# Mutations in a minibinder against a Legionella hydrogenase expression/formation protein

The target was the hydrogenase expression/formation protein from Legionella, or possibly one domain of it.

Target sequence: MNDIRVLGIGSPFGDDQVGWHVVNLLKQQIGPDSGQLLITACDRPGTRILELMRSADKVFLIDAVMTGAPAGTLHYLKNEEIISFTNGLSTHGIGIIDAIEIGKALNELPKQIILYGIEIENVSKDFKLSKTLRRSIEETVDGLVKEIHDLLKIPK

Starting binder sequence: PTEEEKLIRRFSRIALLRANGLVEYTKEDAAFTFDLFMRFLKKVGLKPDDTPEIREIYEILDRLKQ

The predicted pose of the binder on its target:
């Protein structure tokens, strides 16, 4: 496993920042990017998420979702489960589901994709993240740290 | 609907959202989506002129990348 990417998807407004907050906290805990690991925030990439995933061995996507579940609910979805999760997803305009379905049809998806979907309450016009998301962000970061450490085990 | 028809509808949705100013995009975004659409058509054995729907999607996506 030589090319691992963590892509925090979001925007500067309200709870739509949640993916950005996850990757910012993750960077603080894991440290700087390396030749094996890229951690970055993405401003609503649309279909260009396929370009960001190109040739990676494993991609972690972190995104806000609105399915009707309580805010802070965590969804963990692997590969084809992401596509089956299409009902109830509401991302602003062109979402990652559109891109993933196109990428699957073109056989251009990485072999391993994980979506950490974090349920949000609303998308506000202000810059404040809801306090109710703090635990969900921390739990997502903890999960990512564990998975990344398992993937990047340093030989003694 | 078939997987092919589903994807045609996704490209149509993307084209219309951008053309109507409902989502922001860059020229790089538009060029990338046009390339995806052309590769999709080639994979499924279709051409831009095969149906009015496909032609309309092609014309919108081509215009947006310019």
């Amino acid at each position: 496993m030589n090319d691992i990417r963590v892509l925090g998807i979001g925007s500067p407004f309200g709870d739509d920042q949640v993916g950005w907050h996850v990757v910012n906290l993750l960077k603080q805990q894991i440290g700087p990017d390396s030749g094996q690991l890229l951690i970055t925030a993405c401003d609503r990439p649309g279909t260009r998420i396929l370009e960001l995933m190109r040739s990676a061995d494993k991609v972690f996507l972190i995104d806000a979702v609105m399915t009707g579940a309580p805010a802070g609910t965590l969804h963990y979805l692997k590969n084809e489960e992401i596509i089956s999760f299409t009902n109830g997803l509401s991302t602003h305009g062109i979402g990652i589901i559109d891109a993933i379905e196109i990428g699957k049809a073109l056989n251009e998806l990485p072999k391993q994709i994980i979506l950490y979907g974090i349920e949000i309450e609303n998308v506000s016009k202000d810059f404040k993240l809801s306090k109710t998301l703090r635990r969900s962000i921390e739990e997502t970061v903890d999960g990512l740290v564990k998975e990344i450490h398992d993937l990047l085990k340093i030989p003694k | 609907p078939t997987e092919e028809e589903k994807l045609i509808r996704r490209f149509s949705r993307i084209a219309l959202l951008r053309a109507n100013g409902l989502v922001e995009y860059t020229k790089e975004d538009a060029a990338f989506t046009f390339d995806l659409f052309m590769r999709f058509l080639k994979k499924v054995g279709l051409k831009p002129d095969d149906t009015p729907e496909i032609r309309e999607i092609y014309e919108i996506l081509d215009r947006l990348k310019q």

All structures and changes in binding were predicted computationally, and none was confirmed by measurement.

## Trial 1: Arg10 to Tyr

Mutating binder Arg10 to Tyr was predicted to be strongly deleterious. In helix 1, the arginine had lain against target Asp98 and Glu101 and formed salt bridges with both. The variant could not be placed reliably, but a bulky, rigid ring may fit poorly against this acidic patch.

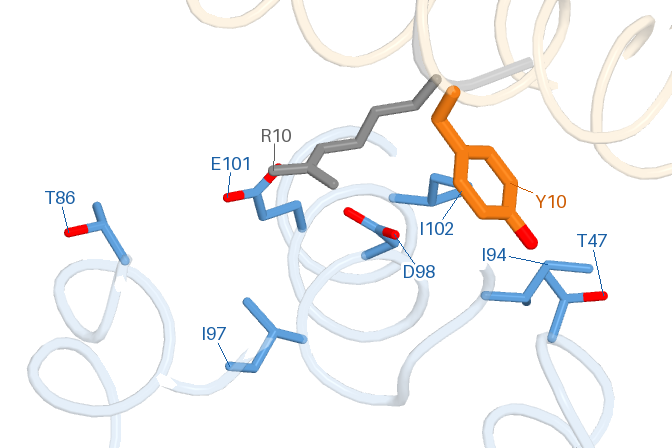
Arg10 to Tyr, with the old side chain in gray, the new one in orange and target residues, including Asp98, Glu101 and Ile102, in blue. Only one of the repeated predictions is pictured each time, with dashes for its possible hydrogen bonds; the text follows the consensus of the predictions, so the two can differ.

## Trial 2: Phe32 to Ile

With Phe32 changed to Ile, the binder ranked worse than the current lead, still the starting design. This helix 2 ring had spanned target Thr47, Arg48, Leu50 and Glu51. No dependable pose emerged for the variant, although the shorter, branched isoleucine would probably cover less of that surface.

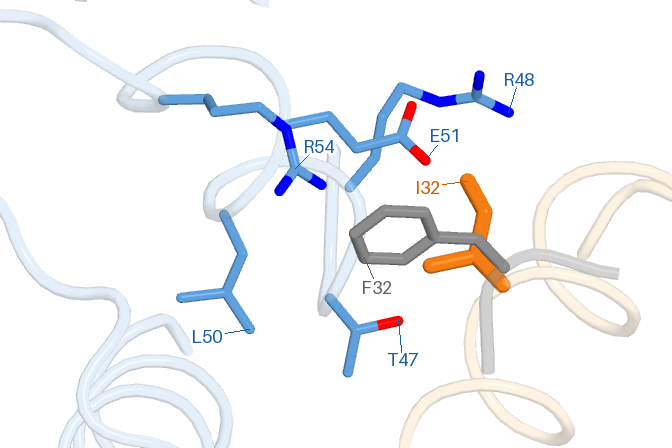
Phe32 to Ile beside target Thr47, Arg48, Leu50 and Glu51.

## Trial 3: Arg10 to Asp

Computed binding went down sharply on mutation of binder Arg10 to Asp. The new geometry was uncertain, but the mutation put a negative charge where arginine had paired with target Asp98 and Glu101, making repulsion a likely cause.

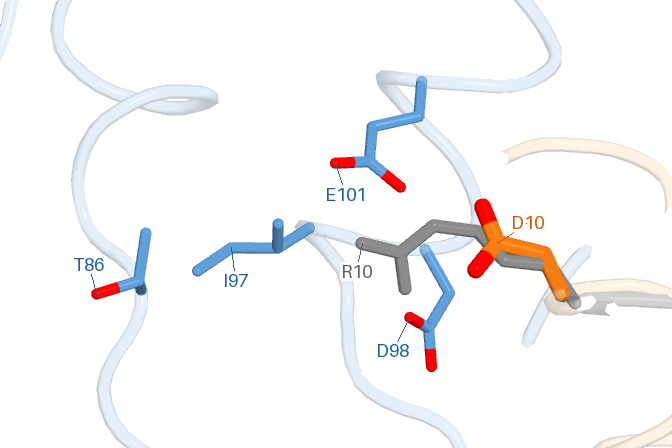
Arg10 to Asp near target Asp98 and Glu101.

## Trial 4: Leu36 to Gln

Leu36 to Gln, in binder helix 2, was expected to reduce affinity greatly. The leucine had nestled among target Thr47, Leu50 and Ile102. A polar amide would presumably be costly to bury in this largely hydrophobic site, though the variant's contacts could not be established.

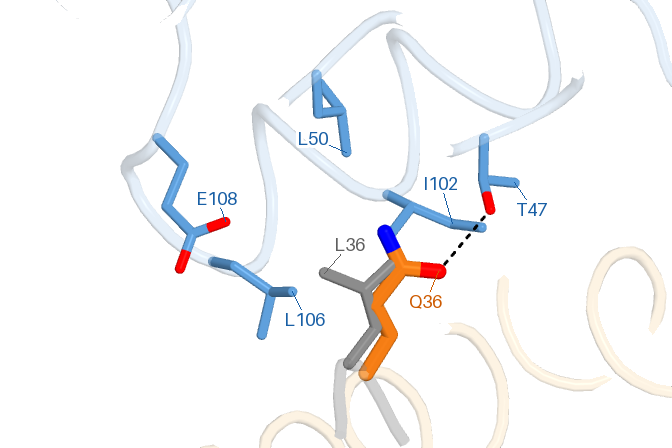
Leu36 to Gln among target Thr47, Leu50, Ile102 and Leu106.

## Trial 5: Leu7 to Phe

The Leu7 to Phe variant was predicted to bind far worse. Leu7, in binder helix 1, had rested on Glu101, Ile102 and Ala105 of a target helix. Because phenylalanine is also hydrophobic, its size or shape was the likelier problem, but there was no trustworthy pose to confirm this.

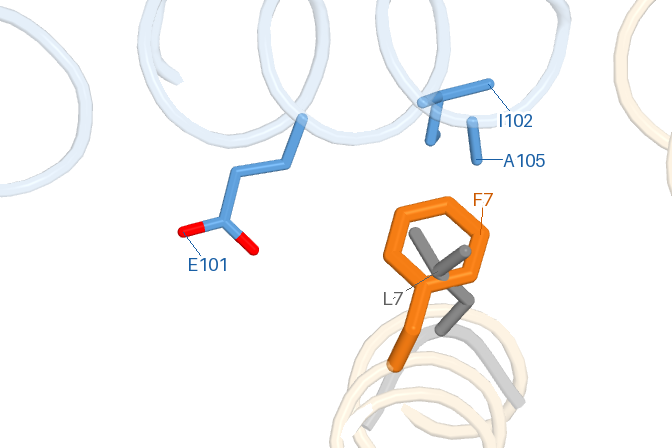
Leu7 to Phe, overlaid on the earlier design's pose, with target Glu101, Ile102 and Ala105.

## Trial 6: Thr26 to Tyr

Thr26 to Tyr, in a binder loop, ranked worse. The threonine had only grazed target Arg48, and the tyrosine's position was uncertain, so the contacts did not explain the result.

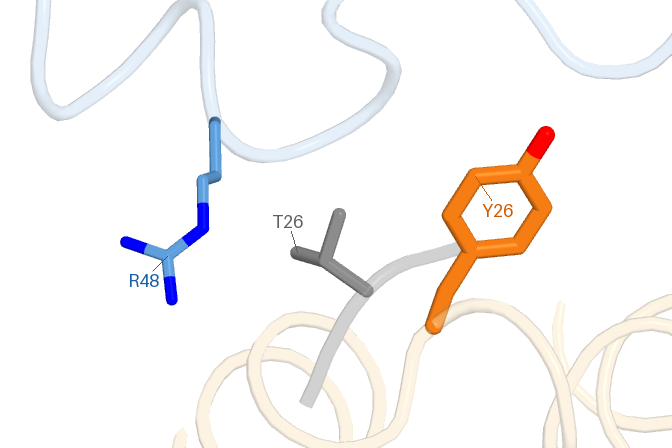
Thr26 to Tyr near target Arg48.

## Trial 7: Arg39 to Asn

Changing binder Arg39 to Asn brought computed binding down steeply. From helix 2, the arginine had leaned on target Leu106 and formed a salt bridge with Glu108, despite the like charge of target Arg54 nearby. The variant gave no reliable model, but a short, neutral asparagine would probably give up both favorable interactions.

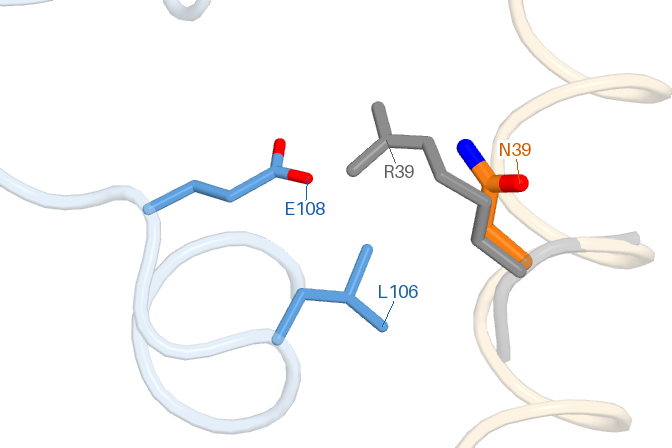
Arg39 to Asn with target Leu106 and Glu108.

## Trial 8: Phe11 to Ile

Phe11 to Ile was predicted to be deleterious, leaving the starting design as the current lead. The ring, in binder helix 1, had contacted target Ile102. Isoleucine may not reach that residue as well, although its placement remained unresolved.

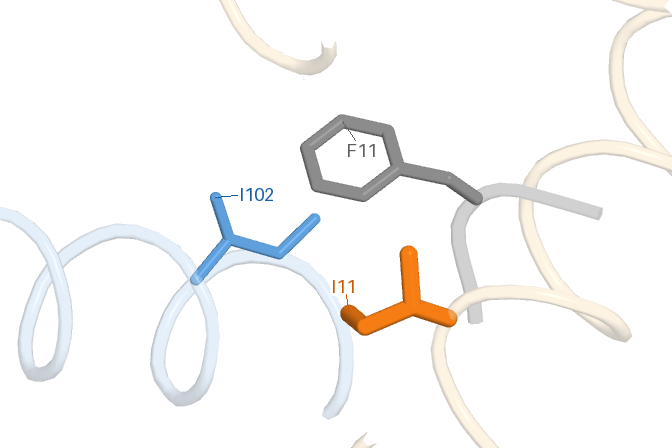
Phe11 to Ile next to target Ile102.

## Trial 9: Glu24 to Pro

The Glu24 to Pro variant ranked far better and became the current lead. The glutamate, in a binder loop, had made no lasting contact with the target, and proline only brushed target Arg44. However, neighboring binder Val23 gained a hydrophobic contact with target Ile94. Proline restricts the backbone, so it may have held the loop in a shape that presented Val23 to the target.

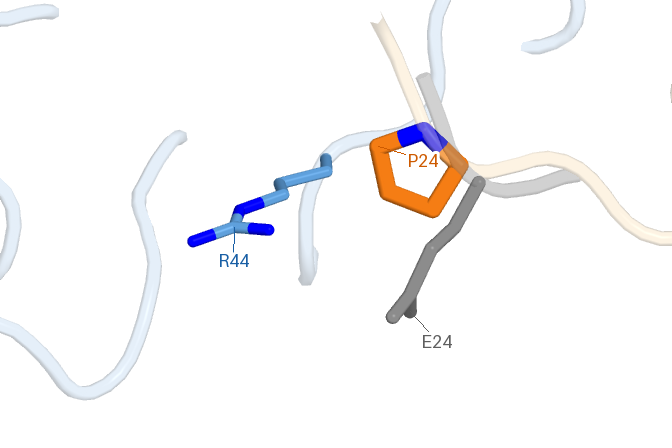
Glu24 to Pro near target Arg44.

## Trial 10: Asp49 to Gly

Asp49 to Gly, made in the binder carrying Pro24, was predicted to be neutral and was not kept. Neither residue at this loop position engaged the target steadily, consistent with the lack of effect.

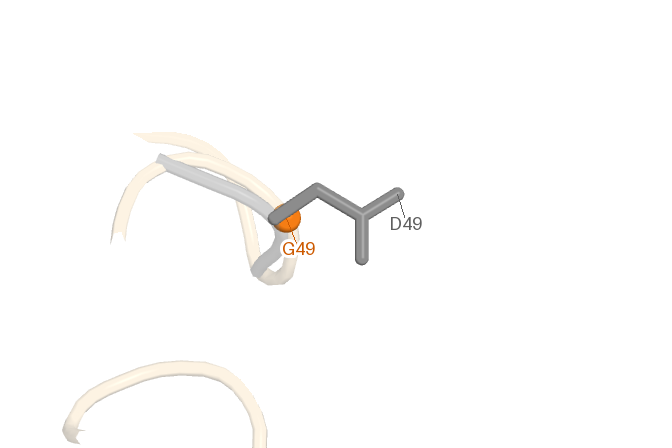
Asp49 to Gly, with no target residue close enough to draw.

## Trial 11: Phe32 to Ile

Phe32 to Ile, now combined with Pro24, was predicted to bind far worse than the current lead. Isoleucine still touched target Arg48 and Glu51 but lost the ring's contacts with Thr47 and Leu50. Packing also disappeared between binder Val23 and target Gly93, and between binder Asp29 and target Arg48. Together with trial 2, this suggested that the site suits a broad aromatic face.

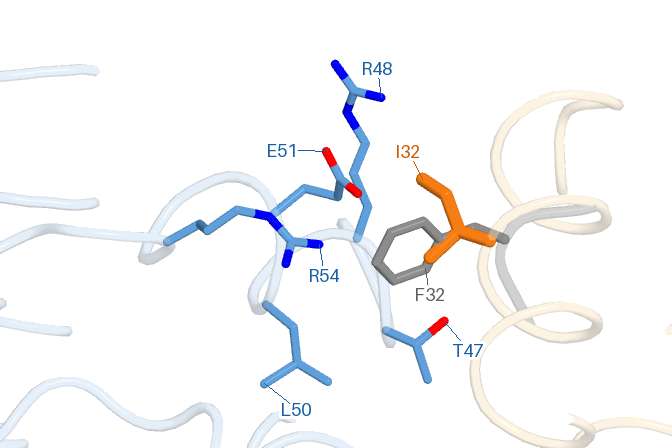
Phe32 to Ile with target Thr47, Arg48, Leu50, Glu51 and Arg54.

## Trial 12: Glu28 to Gln

Mutation of Glu28 to Gln in binder helix 2 was expected to reduce affinity markedly. The glutamate had sat near the like charge of target Glu51, whereas glutamine lay against target Arg48. Removing an apparent repulsion and adding a contact would ordinarily help, so these contacts did not account for the outcome.

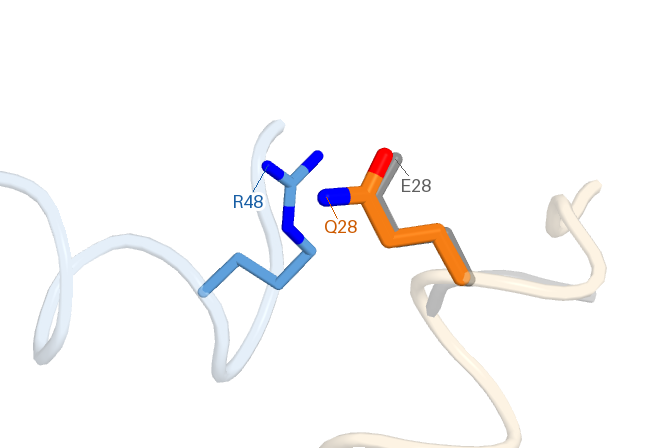
Glu28 to Gln beside target Arg48.

## Trial 13: Glu3 to Pro

Computed binding was essentially unchanged by Glu3 to Pro, which was not carried forward. Neither side chain made persistent contact with the target. The position lies at the start of binder helix 1, where proline is generally tolerated better than in mid-helix.

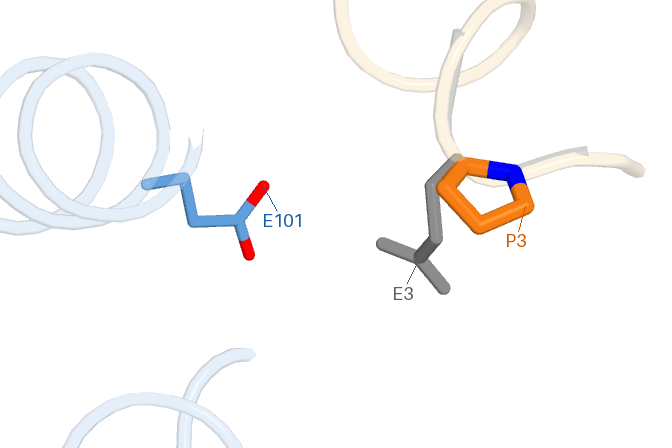
Glu3 to Pro, shown with target Glu101.

## Trial 14: Arg10 to Val

Arg10 to Val was predicted to be beneficial and joined Pro24 in the current lead. Valine gave up the salt bridges to target Asp98 and Glu101 and instead sat against Asp98 and Ile102. Binder Leu36 also gained contact with target Leu106, while binder Val23 lost contact with target Gly93.

The salt bridges were thus dispensable, and their loss alone could not explain trials 1 and 3. A compact, nonpolar side chain may have compensated by packing against target Ile102, without tyrosine's bulk or aspartate's charge.

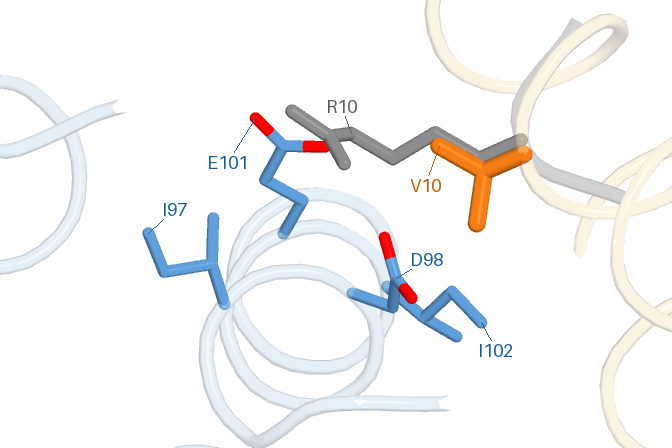
Arg10 to Val with target Asp98, Glu101 and Ile102.

## Trial 15: Arg18 to Met

Computed binding went up with Arg18 to Met, and the mutation was added to the current lead. Both side chains, in binder helix 1, contacted target Ile94, but uncharged methionine is plausibly the better partner for it. Binder Val23 regained target Gly93, and binder Pro24 settled against target Arg44. Meanwhile, packing was lost between binder Leu7 and target Glu101, and between binder Asp29 and target Arg48, so the gain may reflect several small adjustments.

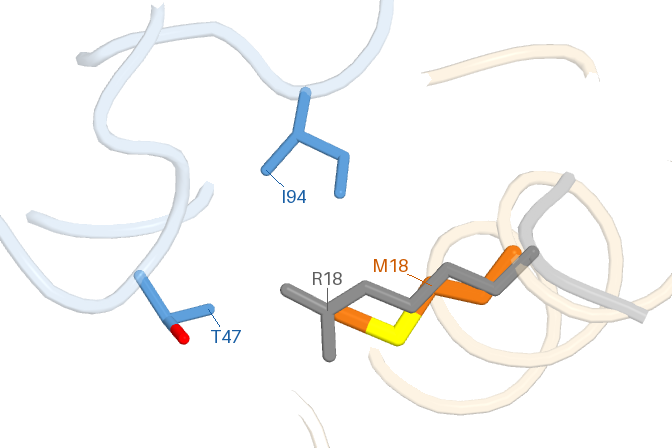
Arg18 to Met near target Thr47 and Ile94.

## Trial 16: Lys43 to Arg

Lys43 to Arg, in binder helix 2, ranked about the same and was not retained. Lysine had lain across target Ala105 and Leu106. Arginine kept the Leu106 contact and replaced the packing against Ala105 with a hydrogen bond to its backbone, apparently an even exchange.

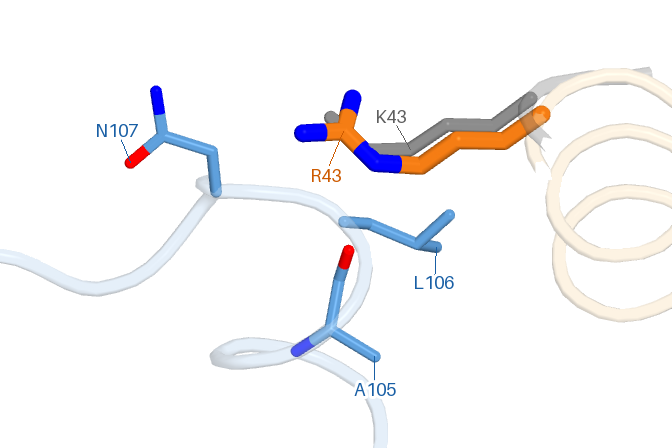
Lys43 to Arg with target Ala105, Leu106 and Asn107.

## The combination of Arg10 to Val, Arg18 to Met and Glu24 to Pro

The best design overall carried Val10, Met18 and Pro24. It ranked far better than the starting design, and its interface was modelled with confidence.

Final binder sequence: PTEEEKLIRVFSRIALLMANGLVPYTKEDAAFTFDLFMRFLKKVGLKPDDTPEIREIYEILDRLKQ

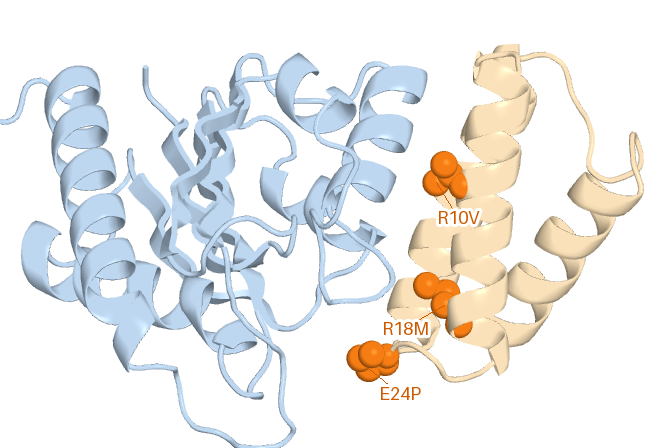
The final complex, with the target in pale blue, the binder in pale orange and the mutated side chains Val10, Met18 and Pro24 as orange spheres.

## What the predictions favored

The predictions favored well-fitted hydrophobic side chains over the target's helical surface. Binder Leu7, Val10, Phe11 and Leu36 converged on target Ile102, while the aromatic ring of binder Phe32 covered target Thr47, Arg48, Leu50 and Glu51. The target loop at Gly93 and Ile94 was met by nonpolar binder Ile14, Leu17, Met18 and Val23, with Pro24 probably steadying the binder's own loop.

Polar contacts accompanied this packing. A long, basic residue appeared to suit binder position 39, opposite target Glu108. Binder Arg13 and Asp29 formed salt bridges with target Asp98 and Arg48, respectively, and binder Thr33 hydrogen-bonded to target Thr47, although these positions were not varied. Lysine and arginine served about equally at binder position 43.

The predictions disfavored aromatic bulk at binder positions 7 and 10, negative charge at 10, isoleucine in place of the rings at 11 and 32, a polar amide at 36 and a short, neutral side chain at 39. Tyrosine at 26 and glutamine at 28 were also disfavored, for reasons the contacts did not reveal.